The target is YtzH-like protein.

Target sequence: MSLNHQDQVNLLQDILNNHLEDCCGSVSEYEQVERLIQSLLANQSVPQEMEPLLHDIYSYSQTGKNSSHLDQHINAHQDQLSQWVHVINTLS

Starting binder sequence: MSRLSRRQIRLARRMVGTLLAAYPDNPEVIELVRSFLEAVRGDITIEEVNSELTDLYIELTDENQQ

The predicted pose of the binder on its target:
Amino acid sequence: MSLNHQDQVNLLQDILNNHLEDCCGSVSEYEQVERLIQSLLANQSVPQEMEPLLHDIYSYSQTGKNSSHLDQHINAHQDQLSQWVHVINTLS
Amino acid sequence: MSRLSRRQIRLARRMVGTLLAAYPDNPEVIELVRSFLEAVRGDITIEEVNSELTDLYIELTDENQQ
């Protein structure tokens, strides 16, 4: 078997679930999210319906990476994190 | 020790497992497995290992789309 873009989506979802469950953040996790999203969008590897959601998650990660209070950033986005994970599950 | 470190080790373990299942003989995968074990022992940081694992995920996925 070989890796495909669903494996990248699964990894993205794992990171978001970790933020939803633990409410702890790190710059490195935001950087992982950004790289995964950049790859997924560049390769047009996701349904067009998922693209606006990926842009929203990218923006969340950029803001979080530059935040002085990473845990507060995650707490402030709990409803959005829950929605993002749900939509990813529905579309993938 | 910390919740963040344990979470990052779990994430790395899942990535290592996925890569090994798909590419058991790839030298880059084998090297990152070694790095993962060093990180679990505390000899290197888990964040750097996760960064390298993510890069390899992207690299190998992009190659499979050729």

All structures and changes in binding described here are computational predictions, and none has been checked by experiment.

The first design carries T61A/D62N in helix 3 of the binder, where T61 rests against target N4 and Q8, and D62 hydrogen-bonds to target N43. Predicted binding is essentially unchanged, and the starting design is retained. A61 additionally touches target L3, and N62 bonds to target S39 and N43, suggesting that neither the threonine hydroxyl nor the negative charge is essential.

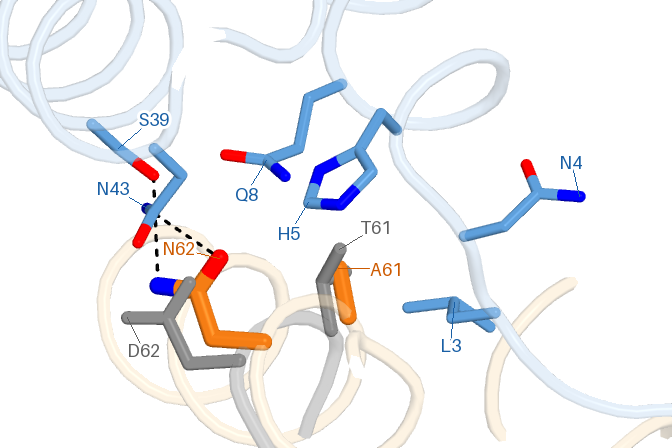
T61A/D62N near target L3, N4, Q8, S39 and N43, with old side chains in gray, new ones in orange and target residues in blue. Here and below, any dashes link polar atoms that lie close in one sampled model; the description keeps to bonds found in a majority of the models.

T54V/Y57I also alters helix 3. T54 hydrogen-bonds to target Q32 and touches target L36, while Y57 lies against target L3, D7 and L11. The calculation shows no clear preference, so neither mutation is kept. V54 preserves the packing without the bond, and I57 reaches only target L3. New contacts elsewhere, including binder A22 with target L3, may offset the losses.

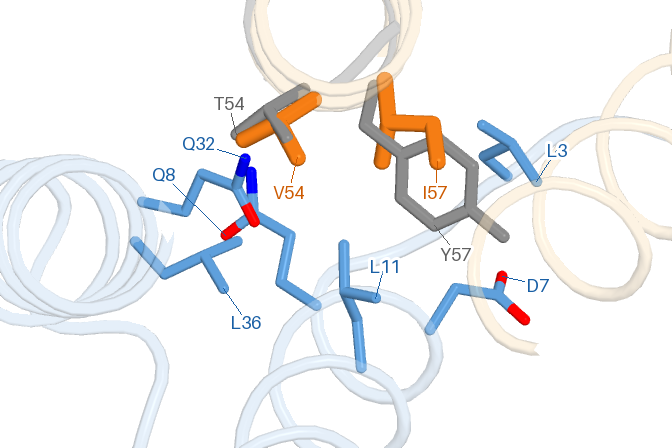
T54V/Y57I with target L3, D7, L11, Q32 and L36.

In L4Y/Q65N, the original helix 1 leucine contacts target S26, and the helix 3 glutamine only grazes target H5. This design is predicted to bind more weakly. Y4 hydrogen-bonds to target S26, binder Q8 switches from that serine to target E29, and N65 has no stable partner. Rearrangement around the serine may be the cost, although the two mutations are not separated.

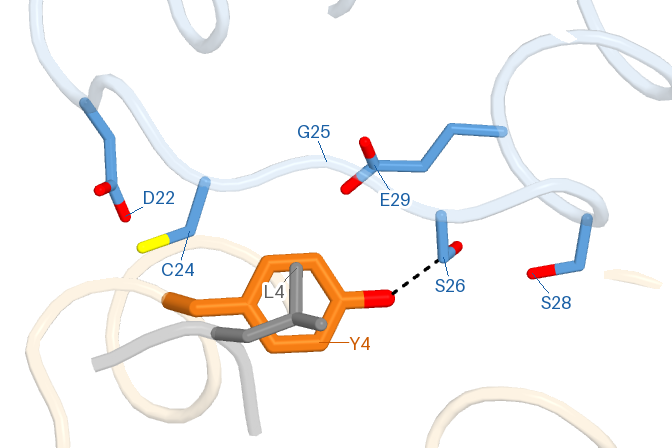
L4Y near target G25, S26 and E29.

L11F enlarges a helix 1 residue that sits against target L11 and I15. The mutation is predicted to weaken binding. The ring contacts target L11 and D14 but not I15, so leucine probably fits this hydrophobic patch better.

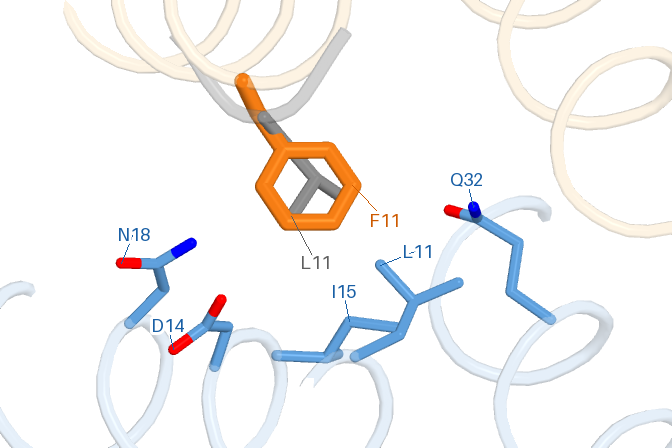
Binder L11F with target L11, D14 and I15.

R14K/Q65M replaces a helix 1 arginine, salt-bridged to target D14, and the glutamine near target H5. Computed binding stays about level, and the pair is set aside. K14 maintains the salt bridge and M65 merely brushes target S45, suggesting that either positive side chain can serve at position 14.

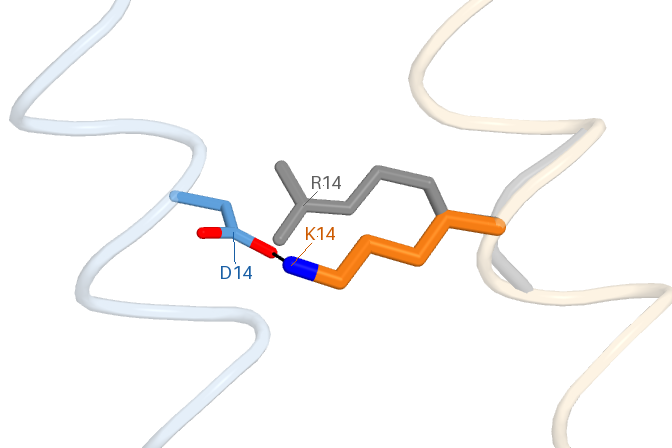
R14K beside target D14.

L11K/T54I changes the binder residues facing target L11 and I15 on one side and target Q32 and L36 on the other. It is disfavored by the calculation. The binder docks differently, with neither new residue steadily touching the target. Placing a charge against a hydrophobic patch is a plausible cause, though T54I may contribute.

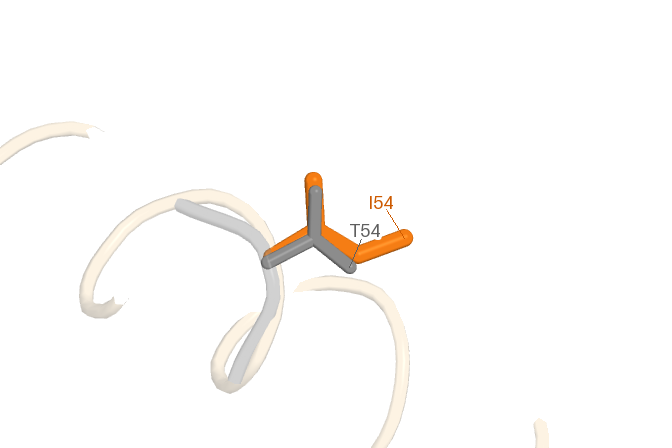
T54I, with the old binder overlaid on the new pose and no target residue near enough to draw.

R7M/T61I involves both binding helices. In helix 1, R7 forms salt bridges with target D22 and E29 and bonds to the backbone of target N18 and C24; T61 touches target N4 and Q8. Weaker binding is predicted. M7 still lies against target N18 and D22 but lacks the polar interactions, a loss that may outweigh the added contacts of I61 with target L3 and H5.

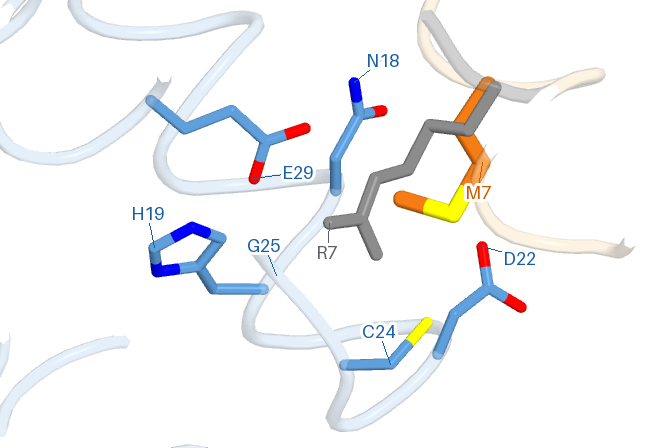
R7M among target N18, D22, C24 and E29.

L4F/M15F puts two aromatic rings on helix 1, where L4 touches target S26 and M15 touches target L11. The pair is predicted to weaken binding. F4 keeps its partner and F15 spreads over target N10, L11 and D14, but binder L11 loses target L11 and binder Q8 loses target S26. The rings may displace useful neighbors.

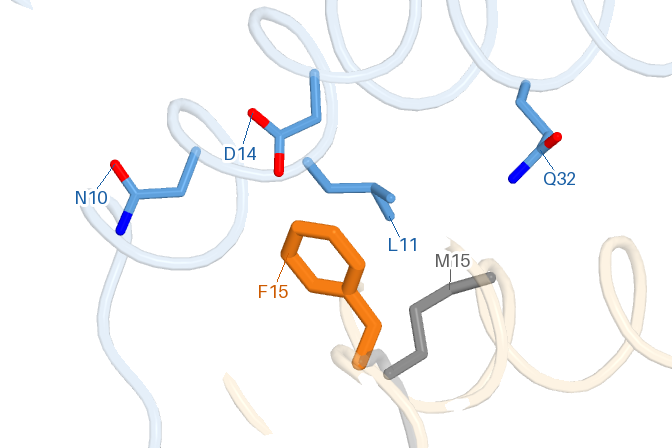
M15F with target N10, L11 and D14.

T18R lengthens a helix 1 residue whose only partner is target L3. The design is predicted to bind more tightly and becomes the best design so far. R18 retains that packing, forms a salt bridge with target D7 and hydrogen-bonds to the backbone of target M1 and S2. Its reach and charge appear to suit the target's N-terminal region, despite some lost packing elsewhere.

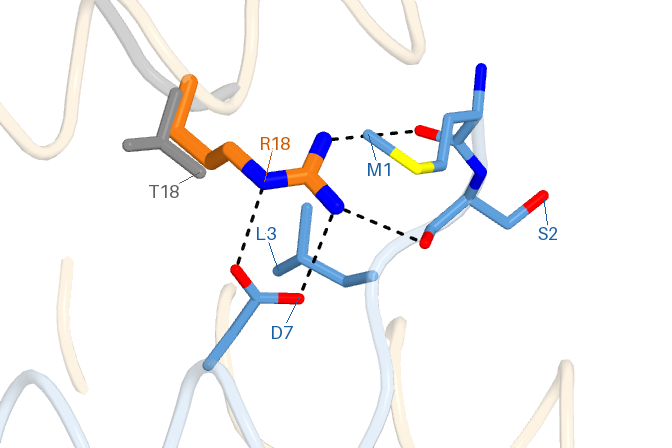
T18R with target M1, S2, L3 and D7.

On this background, R18A/Y57I replaces the new arginine and the tyrosine covering target L3, D7 and L11. The calculation disfavors the combination. A18 scarcely reaches target L3, and I57 contacts that leucine alone. Both positions lose target D7, which probably contributes, but their separate effects are unresolved.

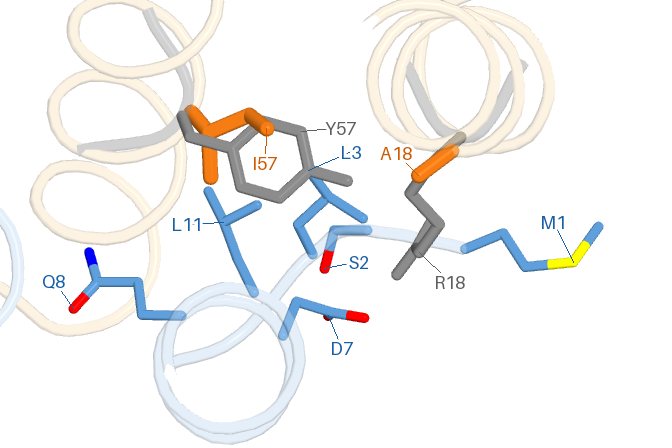
R18A/Y57I near target M1, S2, L3, D7 and L11.

R7Q removes the charge that pairs with target D22 and E29, at a residue also bonded to the backbone of target N18 and C24. It is predicted to bind far more weakly than the best design so far. Q7 hydrogen-bonds to target D22 and the N18 backbone, but the salt bridges and the bond to target C24 disappear. These losses may matter in this particular background.

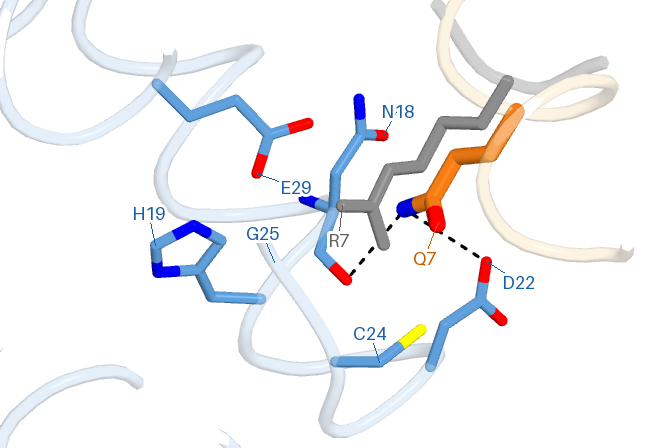
R7Q among target N18, D22, C24 and E29.

E47D shortens a helix 3 side chain resting on target S28. Predicted binding hardly moves, and E47 stays. D47 adds a hydrogen bond to that serine while binder S51 loses one to target R35, possibly an even exchange.

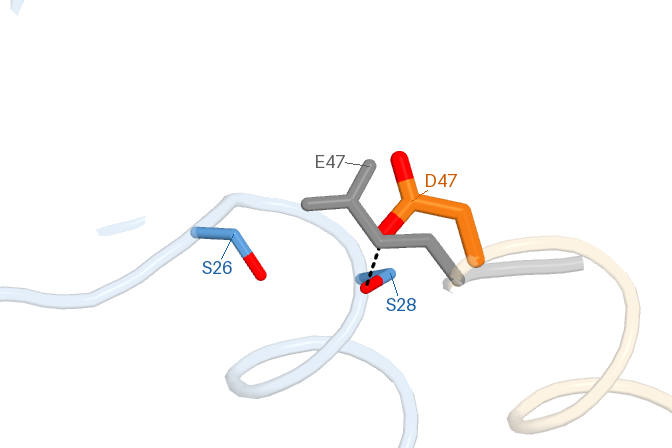
E47D beside target S26 and S28.

R18T/N64S reverts the arginine that engages target M1, S2, L3 and D7, and shortens a helix 3 residue bonded to the target L3 backbone. Together they are predicted to weaken binding. S64 preserves its backbone bond, whereas T18 only skims target L3 and D7. Given the earlier result for T18R alone, losing arginine is the likelier cause.

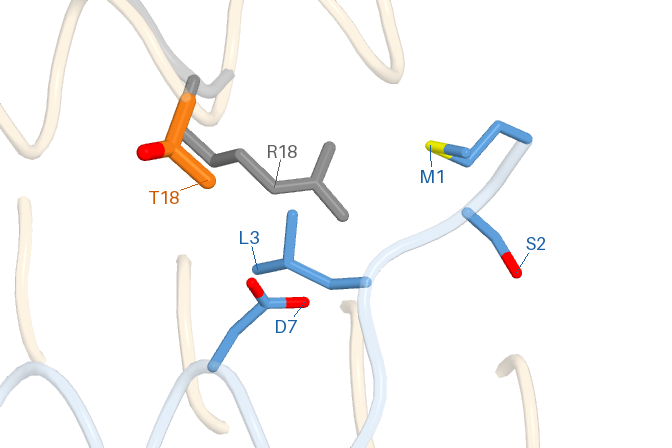
R18T with target M1, S2, L3 and D7.

T54H/I58Y changes the middle of helix 3, where T54 meets target Q32 and L36, and I58 lies against target R35, L36 and S39. This design is predicted to bind more weakly. The binder adopts another placement, and neither ring finds a lasting contact. The original site may have too little room for one or both.

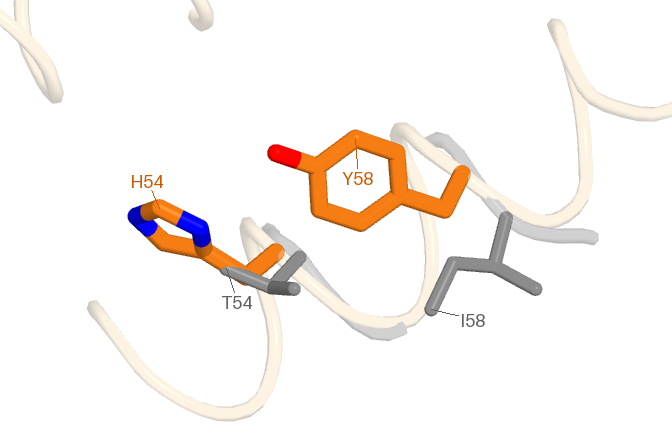
T54H/I58Y, with the old binder superimposed on the new pose and no target residue within drawing range.

R7Q/T61A replaces the arginine paired with target D22 and E29 and the threonine now touching target N4, H5 and Q8. The calculation favors the pair, and both join R18 in the best design so far. Q7 touches target N18 and bonds to target D22, A61 keeps the threonine's partners, and binder L4, T54 and D62 gain contacts with target C24, L11 and S39, respectively. The contacts do not readily explain why adding T61A reverses the outcome of R7Q, especially as T61A/D62N is neutral.

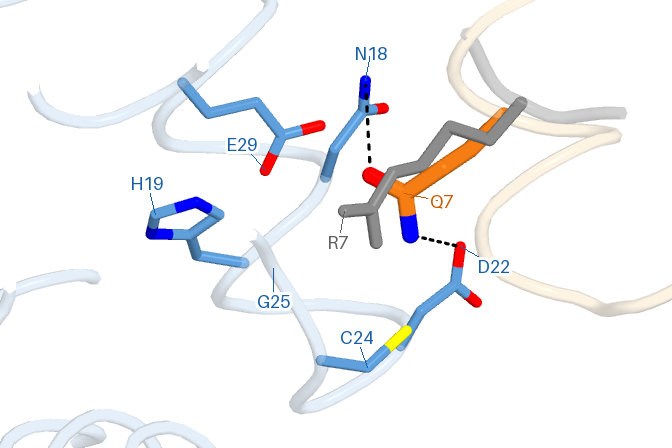
R7Q, as part of R7Q/T61A, near target N18, D22, C24 and E29.

S5Q/A61V changes a helix 1 serine with no stable target partner and the alanine facing target N4, H5 and Q8. Tighter binding is predicted, and both mutations are carried forward. Q5 remains unengaged, while V61 touches target L3, N4 and Q8. Elsewhere, binder R3 reaches target C24 and binder N64 bonds to target S2. Valine may fill the space beside target L3 better, although an indirect effect of Q5 cannot be excluded.

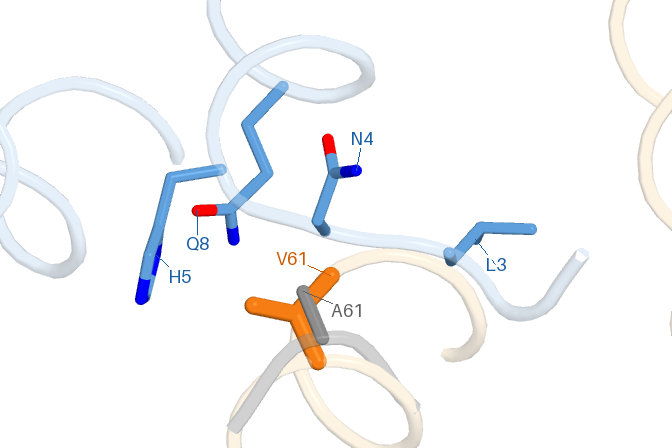
A61V with target L3, N4, H5 and Q8.

L11W/N64I replaces the leucine against target L11 and I15 and the asparagine bonded to target S2 and the L3 backbone. The mutations are predicted to weaken binding greatly. The binder is repositioned, leaving both new residues without persistent contacts. Excess bulk at position 11, lost hydrogen bonding at position 64, or both may be responsible.

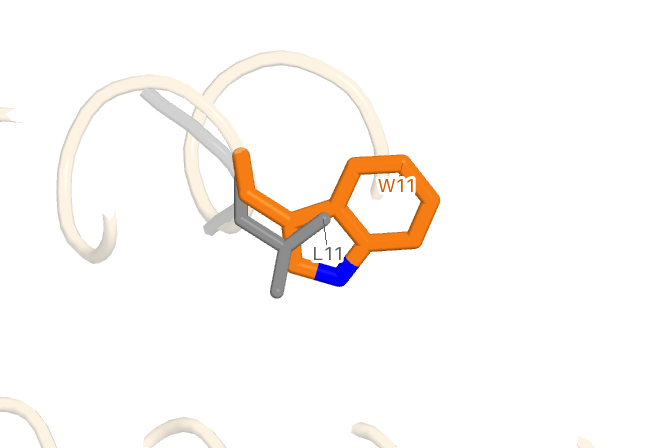
Binder L11W, with the old binder aligned to the new pose and no target residue close enough to show.

Y57F removes the hydroxyl from the ring lying against target L3, D7 and L11. It is disfavored by the calculation. F57 keeps those partners, but binder L19, T54 and I58 lose contact with target L3, L11 and S39, respectively. The hydroxyl may help seat the binder, though its own contacts do not show how, and the neutral T54V/Y57I design suggests that its value depends on context.

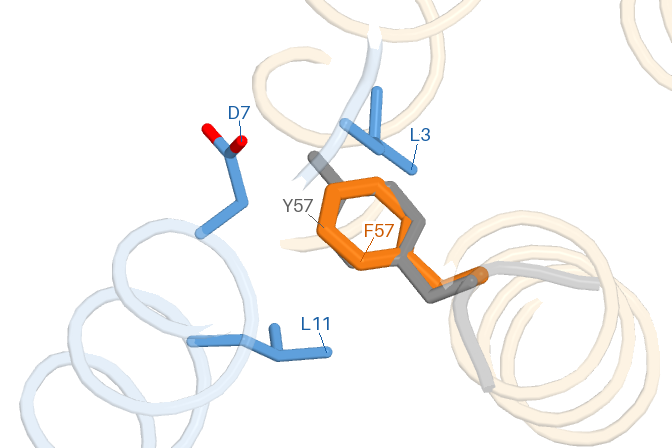
Y57F with target L3, D7 and L11.

The best design overall carries S5Q/R7Q/T18R/T61V. It has a confidently modelled interface and is predicted to bind far more tightly than the starting binder.

Final binder sequence: MSRLQRQQIRLARRMVGRLLAAYPDNPEVIELVRSFLEAVRGDITIEEVNSELTDLYIELVDENQQ

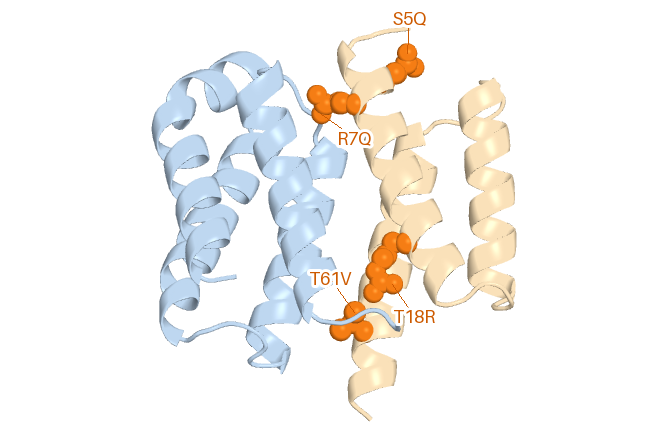
The final complex, with the target in pale blue, the binder in pale orange and side chains that differ from the start as orange spheres.

The predictions favor a binder whose helices 1 and 3 cover target L3, L11, I15 and L36, with polar contacts around this hydrophobic surface. On helix 1, the clearest preferences are arginine at position 18, reaching target D7 and the N-terminal backbone, and leucine at position 11. Position 14 appears to accept either arginine or lysine opposite target D14. Glutamine at position 7 is favored in designs with alanine or valine at 61, but strongly disfavored with threonine there.

On helix 3, the favored design uses compact T54 and I58 against target L36, tyrosine at 57 and a small hydrophobic residue at 61. Binder D55 pairs with target R35, though it is never varied, and binder N64 hydrogen-bonds near the target's N-terminus. The calculations argue against giving up R18 or placing phenylalanine at 11 or 57. With less certainty, because the mutations come in pairs, they also discourage lysine or tryptophan at 11, aromatic rings at 4, 15, 54 and 58, and a nonpolar side chain at 7 or 64.